Side-chain changes in an antibody Fv against an MqsR family toxin

The target is a type II toxin-antitoxin system MqsR family toxin from Thermodesulfobacteriota.

Target sequence: MSTIGYMVMVKDKPHYSLGKVRMLAKQENGCRITMRARETARNDFGWGVGEIKRAISKLQQSDFHKSNYKFNNPKIHVDYYKAENLIGEKVYTHFRIEDGVLIIDSFKEI

Starting heavy and light variable domains, each numbered sequentially: VH: EVQLQESGPSLVKPSQTLSLTCSVTGDSITNNFWSWIRKFPGNKLEYMGYITDSGRAYYHPSLKSRISITRDTSKNQYYLQLNSVTTEDTATYYCARYGLDYWGQGTSVTVSS VL: DIVLTQSPATLSVTPGDSVSLSCRASQSVSKRLHWYQQKSHESPRLLIKYASELQSGIPSRFSGSGSGTDFTLSINSVETEDFGMYFCQQRKGGLWTFGGGTKLEIK

A model of the two together, with the target as the first chain:
């Protein structure tokens, strides 16, 4: 059985617990931030890796937007957040966990 | 409600170190980033820098060689040190939450012989 | 540094007048431009964030507009409590700067 394109499953609950996300953000080798996310965080907020990780650790359930599958791998979920006041900033971010590593793919102004 | 209060000397001699304390109530300083701002005579505002909840600080490039921002989480306070002051450092100093939505009342500091 | 130029330097008005204050940036700051009020012997107070968003607790007679390099703070029907200094501030990237201010005074 085959469908045209990926089946989109939008969830109204996070796939990853924020407790696990916070734990991985604190671990020295638990978090990776893509070059694109680092560049946009610097350009928008003046934030480096340290600020990004601290902001991720401050996310609340109310900031959750949606969860969906990764484009080329339906076994990997991506959680999307839109935070209206994250350390005084409006932040859009999305991330996934692969092989026990938190991967922040996007971190930018809403 | 978050409240901030600056404290420290109102008069400092040239070449000395200016040291100020910001006492924060209504929230833990580990829940946000925290800033120092100053206003010079003539109404010029300057953003001096901030400290993160982990204790790492970031500074305006023009101050980087003379400024230190530190904290004490057990006292819920953060601090400004400005070394080698001159009369050009005469200003009203404010502490504020990073988003600049809550400010202290300000403390006037004069640098004079 | 991104330079913010506010005009006019002083604006003299009668209560009930509607006014506009200008802030121009030397390069684009997108919508990352914020407005503050400072009355005599008080700390700055955040009025408008992100060019146009009214901060909680600020009267609706205040509004902001603009994007990029040209920004406006408007006060519809000035009240006696509104007299004082107004500053714009940009937060594009890590080097934040303030404008020189506009003094709003009674005519």
């Amino acid at each position: 059985m085959s469908t045209i394109g990926y089946m989109v499953m939008v969830k109204d609950k996070p796939h990853y617990s924020l407790g696990k996300v916070r734990m991985l953000a604190k671990q020295e080798n638990g978090c990776r931030i893509t070059m694109r996310a680092r560049e946009t965080a610097r350009n928008d907020f003046g934030w480096g890796v340290g600020e990004i990780k601290r902001a991720i650790s401050k996310l609340q359930q109310s900031d959750f937007h949606k969860s969906n599958y990764k484009f080329n791998n339906p076994k990997i979920h991506v959680d999307y957040y839109k935070a209206e006041n994250l350390i005084g900033e409006k932040v859009y971010t999305h991330f996934r966990i692969e092989d026990g590593v938190l991967i922040i793919d996007s971190f930018k102004e809403i | 409600e978050v409240q901030l209060q600056e404290s420290g000397p109102s008069l400092v001699k040239p070449s000395q170190t200016l040291s100020l304390t910001c006492s924060v109530t209504g929230d833990s300083i580990t829940n946000n980033f925290w800033s120092w701002i100053r206003k010079f005579p003539g109404n010029k505002l300057e953003y001096m820098g901030y400290i993160t909840d982990s204790g790492r600080a970031y500074y305006h490039p023009s101050l980087k060689s003379r400024i230190s921002i530190t904290r004490d989480t057990s006292k819920n306070q953060y601090y400004l040190q400005l070394n080698s002051v001159t009369t050009e450092d005469t200003a009203t100093y404010y502490c504020a939450r990073y988003g600049l939505d809550y400010w202290g009342q300000g403390t006037s500091v004069t640098v004079s012989s | 540094d991104i330079v913010l130029t506010q005009s006019p330097a002083t604006l003299s008005v009668t209560p009930g007048d509607s006014v506009s204050l200008s802030c121009r940036a030397s390069q684009s700051v997108s919508k990352r431009l914020h407005w503050y009020q400072q009355k005599s012997h008080e700390s700055p107070r955040l009025l408008i964030k992100y060019a146009s968003e009214l901060q909680s607790g600020i009267p609706s007679r205040f509004s902001g507009s603009g994007s990029g390099t040209d920004f406006t703070l408007s006060i519809n029907s000035v009240e006696t409590e509104d007299f004082g200094m107004y500053f714009c501030q940009q937060r594009k990237g890590g080097l934040w700067t303030f404008g020189g201010g506009t003094k709003l005074e009674i005519k």

All structures and binding changes described here are computed predictions, not experimental observations.

Step 1. Under light p.Gly93Leu, the interface is predicted to become far weaker than in the starting design, the initial reference. In CDR-L3, Gly93 hydrogen-bonds backbone to backbone with Asn43 and Asp44 of a target helix. The leucine variant cannot be placed reliably. So close an approach may leave little room for a side chain.

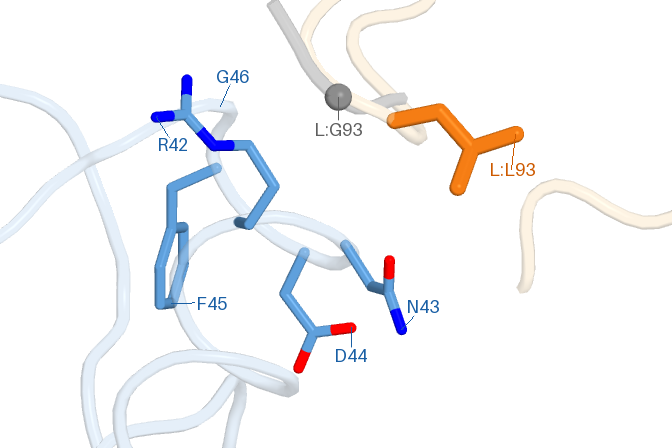
Light p.Gly93Leu beside target Asn43 and Asp44, with the old side chain gray, the new one orange and target residues blue. Each close-up shows one of several predicted models, with close polar atoms joined by dashes; some don't hold up in repeat predictions, and the text doesn't count them.

Step 2. The variant combining heavy p.Thr52Leu and p.Tyr98Glu performs far worse than the reference in the prediction. Thr52 in CDR-H2 only grazes target Glu51, whereas Tyr98 in CDR-H3 hydrogen-bonds to target Trp47 and rests against Ile87. No dependable complex emerges. Replacing a ring with a charge near these nonpolar loop residues could be costly, but the two changes cannot be separated.

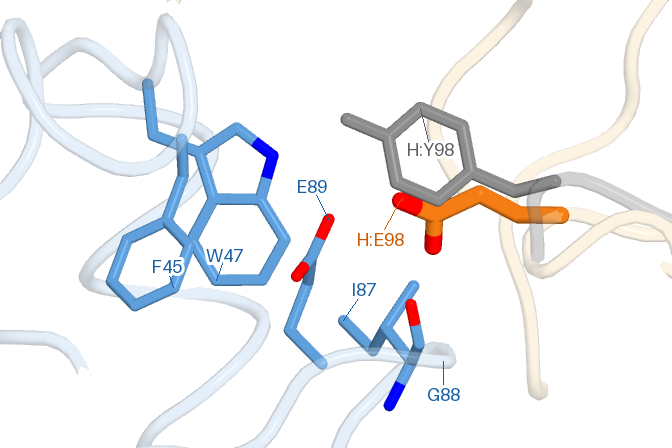
Heavy p.Tyr98Glu laid onto the earlier design's pose, near target Trp47, Ile87 and Glu89.

Step 3. Heavy p.Phe33Tyr is expected to weaken binding greatly. Phe33 in CDR-H1 lies against target Trp47, Glu51 and Ile87, and with tyrosine the binding arrangement becomes uncertain. Since only a hydroxyl is added, this site seems to lack either the space or a partner for a polar group.

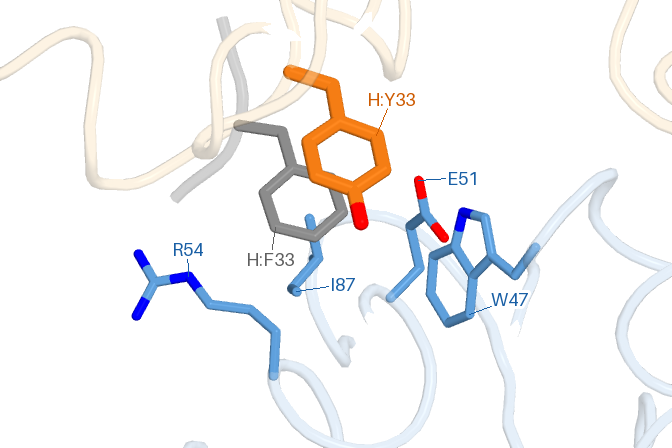
Heavy p.Phe33Tyr among target Trp47, Glu51, Arg54 and Ile87.

Step 4. The predicted outcome for heavy p.Gly99Gln with light p.Gly93Ile is a large loss. Gly99 in CDR-H3 has no lasting target contact, while light Gly93 supplies the backbone bonds to target Asn43 and Asp44. The variant has no reliable placement. Crowding at light 93 would agree with step 1, although the glutamine may also contribute.

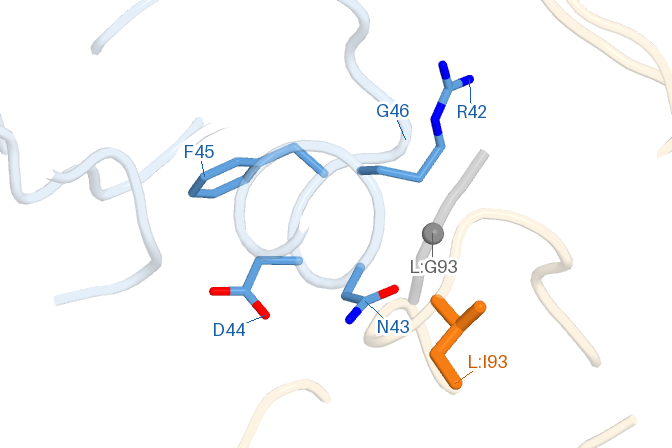
Light p.Gly93Ile beside target Asn43, Asp44 and Phe45.

Step 5. With light p.Gly93Val, the modelled interface becomes weaker. The loss is smaller than with leucine, but again no trustworthy arrangement replaces the backbone pairing with target Asn43 and Asp44. Valine may still be too bulky, or the loop may need a conformation that glycine adopts more easily.

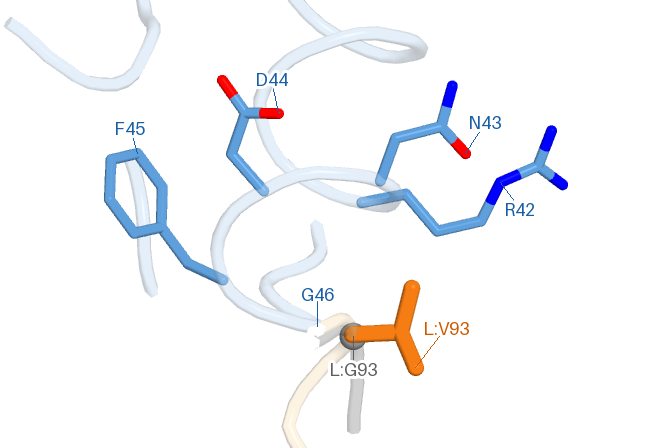
Light p.Gly93Val near target Asn43 and Asp44.

Step 6. The heavy p.Tyr50Trp variant is predicted to outperform the reference and takes its place. Tyr50 in CDR-H2 hydrogen-bonds to target Glu51; tryptophan instead presses against both Glu51 and Trp47. The broader ring probably buries enough surface to outweigh that bond. The gain comes even though light Arg32 stops packing against target Glu109 and light Lys92 loses its salt bridge to target Asp44.

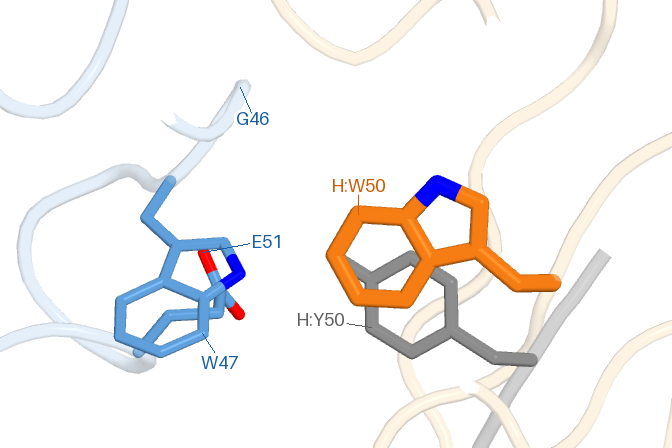
Heavy p.Tyr50Trp beside target Gly46, Trp47 and Glu51.

Step 7. Heavy p.Thr30Ser is expected to leave binding much as it is, and the reference stands. The backbone of Thr30 in CDR-H1 hydrogen-bonds to target Arg54, whereas serine merely brushes Lys58. Neither that bond nor the threonine methyl group appears essential.

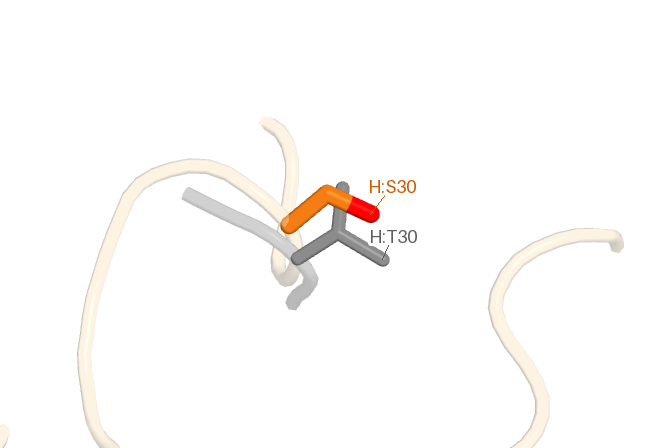
Heavy p.Thr30Ser, with no target residue close enough to be drawn.

Step 8. For heavy p.Phe33Arg, the computed outcome is a large loss. In the reference, Phe33 touches target Trp47, Glu51, Arg54 and Ile87; with arginine, the complex is poorly defined. Although arginine could in principle pair with Glu51, this result and step 3 suggest that the site needs a snug, nonpolar ring.

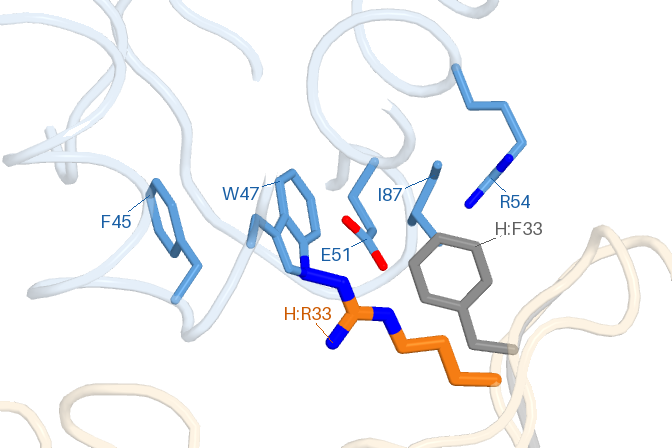
Heavy p.Phe33Arg among target Trp47, Glu51, Arg54 and Ile87.

Step 9. Under heavy p.Phe33Asn and p.Tyr98Ser together, the predicted interface becomes far weaker. Both original rings lie against target Trp47 and Ile87, and Tyr98 also hydrogen-bonds to Trp47. No convincing placement is found. Small polar side chains would probably leave this patch poorly covered, though neither change is tested alone.

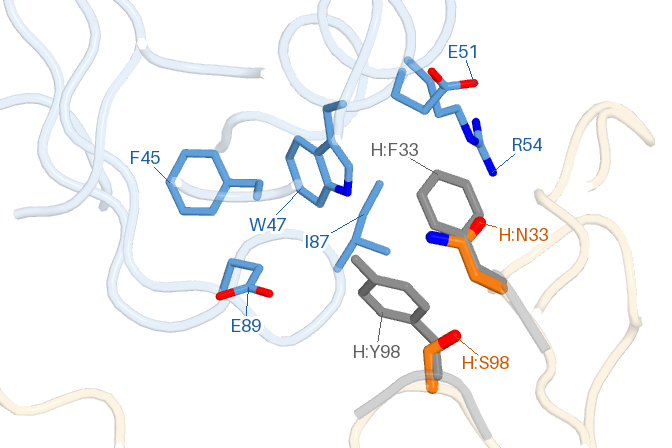
Heavy p.Phe33Asn and p.Tyr98Ser laid onto the earlier design's pose, near target Trp47 and Ile87.

Step 10. In the model, the heavy p.Tyr58Arg variant performs on par with the reference and is not kept. Tyr58 in CDR-H2 lies against target Glu51 and hydrogen-bonds to it. Arginine makes a salt bridge to Glu51 but also approaches the positive charge of target Arg42. Attraction and repulsion may cancel, and added contacts elsewhere bring no net benefit.

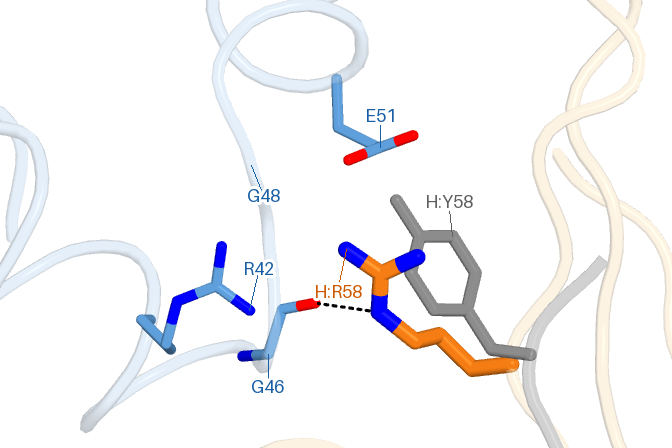
Heavy p.Tyr58Arg near target Arg42 and Glu51.

Step 11. Heavy p.Tyr58Gly with light p.Gly94Leu is expected to weaken binding. Heavy 58 loses its hold on target Glu51. In CDR-L3, Gly94 only skims target Phe45 and Gly46, while leucine settles against Gly46. Light Arg32 also gives up packing against target Phe45 and gains it with Glu109. Either the emptied heavy-chain site or the added light-chain bulk could be responsible.

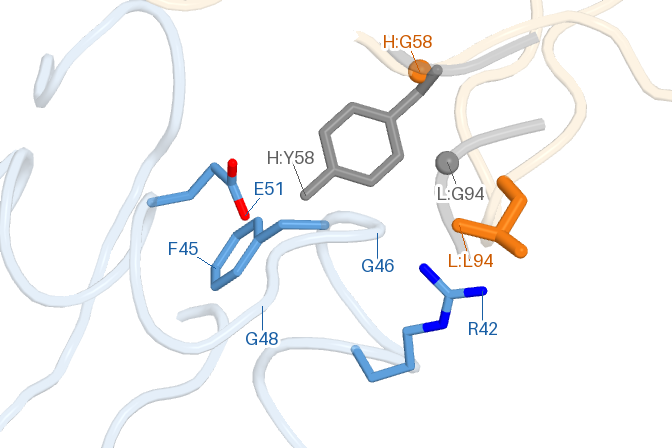
Light p.Gly94Leu and heavy p.Tyr58Gly near target Phe45, Gly46 and Glu51.

Step 12. The predicted result for light p.Tyr50Arg is a wash, so tyrosine stays. In CDR-L2, Tyr50 hydrogen-bonds to the backbone of target Gly88 and Lys90 and leans on Lys90. Arginine retains the Gly88 bond and the packing, but brings its charge close to that of Lys90. Renewed contacts from light Arg32 and Lys92 may offset the repulsion.

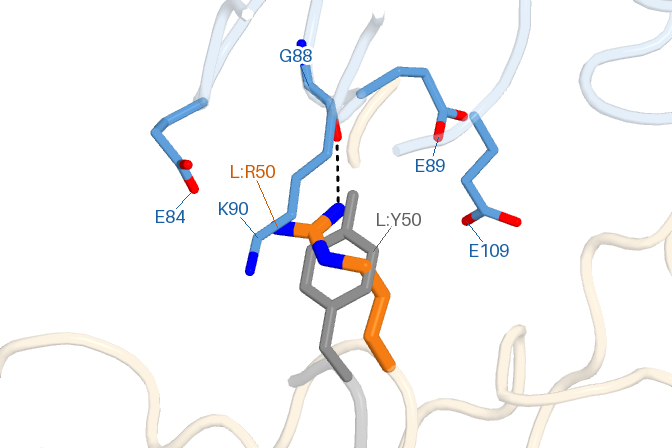
Light p.Tyr50Arg beside target Gly88, Glu89 and Lys90.

Step 13. With heavy p.Thr30Tyr, the modelled interface becomes neither stronger nor weaker, and the change is set aside. The backbone bond to target Arg54 gives way to a glancing contact. Both serine and tyrosine are tolerated here, as would suit a position at the rim of the interface.

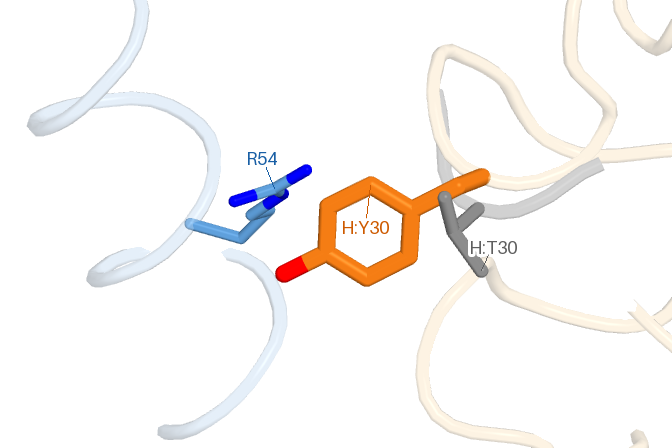
Heavy p.Thr30Tyr near target Arg54.

Step 14. The heavy p.Tyr98Trp variant is predicted to roughly match the reference, which is retained. Tryptophan still lies against target Trp47 but lacks tyrosine's hydrogen bond to it and the contact with Ile87. Aromatic packing may be the main requirement here, although renewed contacts from light Arg32 and Lys92 could mask a cost.

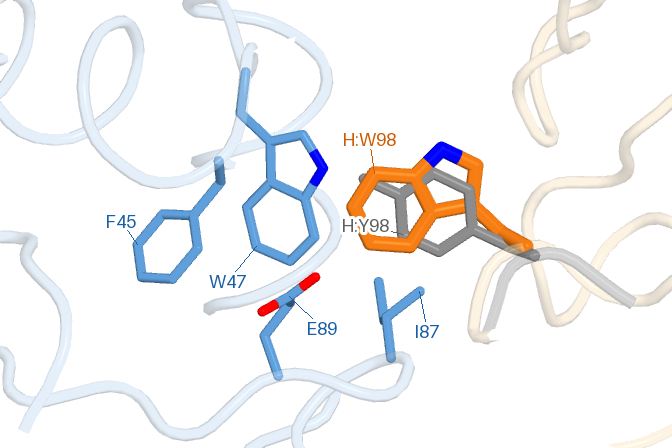
Heavy p.Tyr98Trp near target Trp47 and Ile87.

Step 15. Heavy p.Tyr98Trp combined with light p.Arg32Trp is expected to weaken binding severely. Arg32 in CDR-L1 forms salt bridges with target Glu89 and Glu109, hydrogen-bonds to the Asp44 backbone and lies against Phe45. The variant cannot be positioned with confidence. Because the heavy change alone is neutral, suspicion falls on the light change, which removes a positive charge from an acidic site.

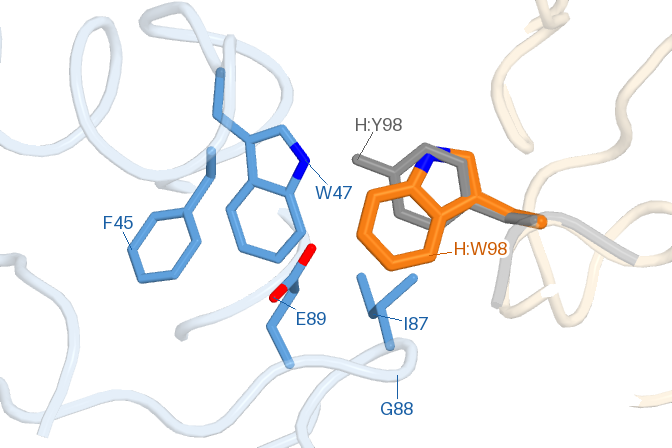
Heavy p.Tyr98Trp laid onto the earlier design's pose, near target Trp47, Ile87 and Glu89.

Step 16. The computed outcome for heavy p.Tyr58Asn is a gain, making this the new reference. Asparagine gives up tyrosine's contacts with target Glu51 and only grazes Gly46, so its own contacts do not explain the result. Elsewhere, light Gly94 gains a backbone bond with target Phe45, and light Arg32 packs against target Glu109. A smaller residue may let the light chain settle better, though glycine, paired with another change, brings no gain in step 11.

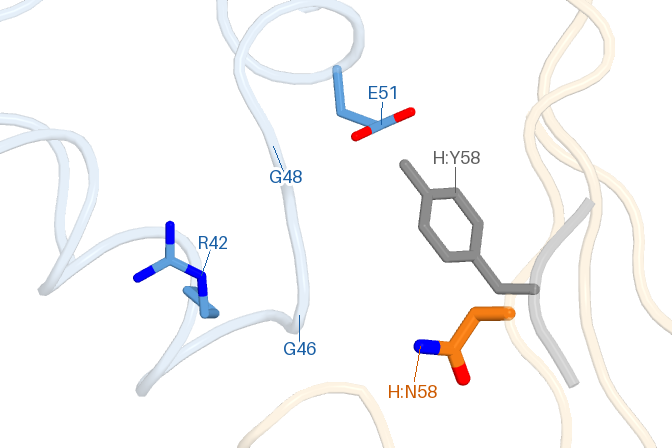
Heavy p.Tyr58Asn near target Gly46 and Glu51.

Step 17. Under light p.Ser30Ala and p.Tyr50Arg, the predicted interface is about as strong as before, and neither is kept. Ser30 in CDR-L1 hydrogen-bonds to target Glu109, which alanine cannot do. Arg50 keeps the bond to target Gly88, loses those to Glu89 and Lys90, and again sits near the lysine's charge. New links from heavy Asp53 to target Lys58 and heavy Asn58 to target Glu51 may compensate.

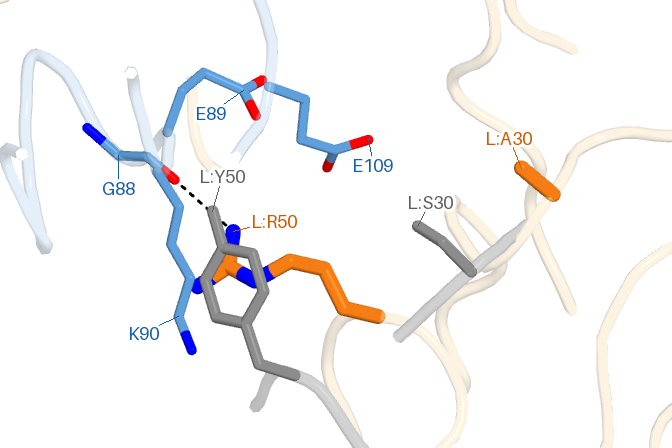
Light p.Tyr50Arg and p.Ser30Ala near target Gly88, Glu89, Lys90 and Glu109.

Step 18. The variant with heavy p.Arg56Leu and light p.Trp96Lys performs better in the prediction and becomes the reference. In CDR-H2, position 56 trades a salt bridge with target Glu51 for packing against Gly50, where the lack of a side chain leaves the helix surface accessible. In CDR-L3, Trp96 has no stable target contact, while lysine hydrogen-bonds to the backbone of target Phe45. Heavy Asp53 also gains a salt bridge to target Lys58, and heavy Ser54 meets target Arg54. Neither change can be credited alone.

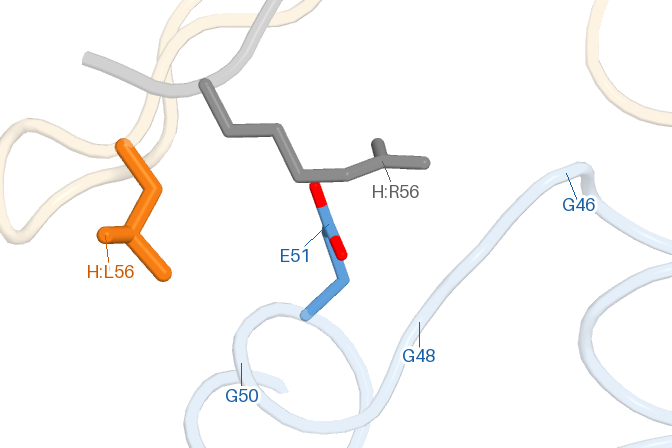
Heavy p.Arg56Leu near target Gly50 and Glu51.

The best design overall carries heavy p.Tyr50Trp, p.Arg56Leu and p.Tyr58Asn with light p.Trp96Lys. It is predicted to bind far better than the starting design, through a confidently modelled interface.

Final sequences: VH: EVQLQESGPSLVKPSQTLSLTCSVTGDSITNNFWSWIRKFPGNKLEYMGWITDSGLANYHPSLKSRISITRDTSKNQYYLQLNSVTTEDTATYYCARYGLDYWGQGTSVTVSS VL: DIVLTQSPATLSVTPGDSVSLSCRASQSVSKRLHWYQQKSHESPRLLIKYASELQSGIPSRFSGSGSGTDFTLSINSVETEDFGMYFCQQRKGGLKTFGGGTKLEIK

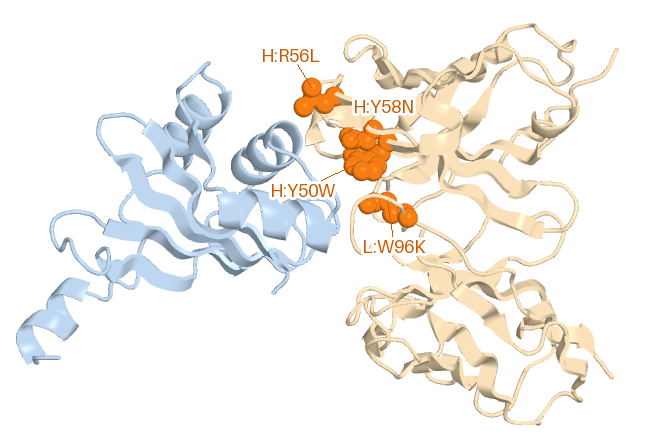
The whole final complex, with the target pale blue, the binder pale orange and side chains that differ from the start as orange spheres.

The predictions favor aromatic cover around target Trp47 and Ile87: phenylalanine at heavy 33, tryptophan at heavy 50, and tyrosine or tryptophan at heavy 98. Nearby, they favor asparagine at heavy 58, which hydrogen-bonds to target Glu51 in the final model, and leucine at heavy 56 together with lysine at light 96. Glycine at light 93 allows backbone pairing with target Asn43 and Asp44.

Complementary charges surround this core. Light Arg32 appears especially important and, with light Arg91, pairs with target Glu89. Light Lys92 meets target Asp44, light Glu53 meets target Lys90, and heavy Asp53 meets target Arg54 and Lys58, though these last three binder positions are not varied. Heavy 30 is permissive.

The predictions argue against bulk at light 93, a hydroxyl or charge at heavy 33, and tryptophan in place of light Arg32. They also show no advantage in placing arginine beside target Arg42 or Lys90.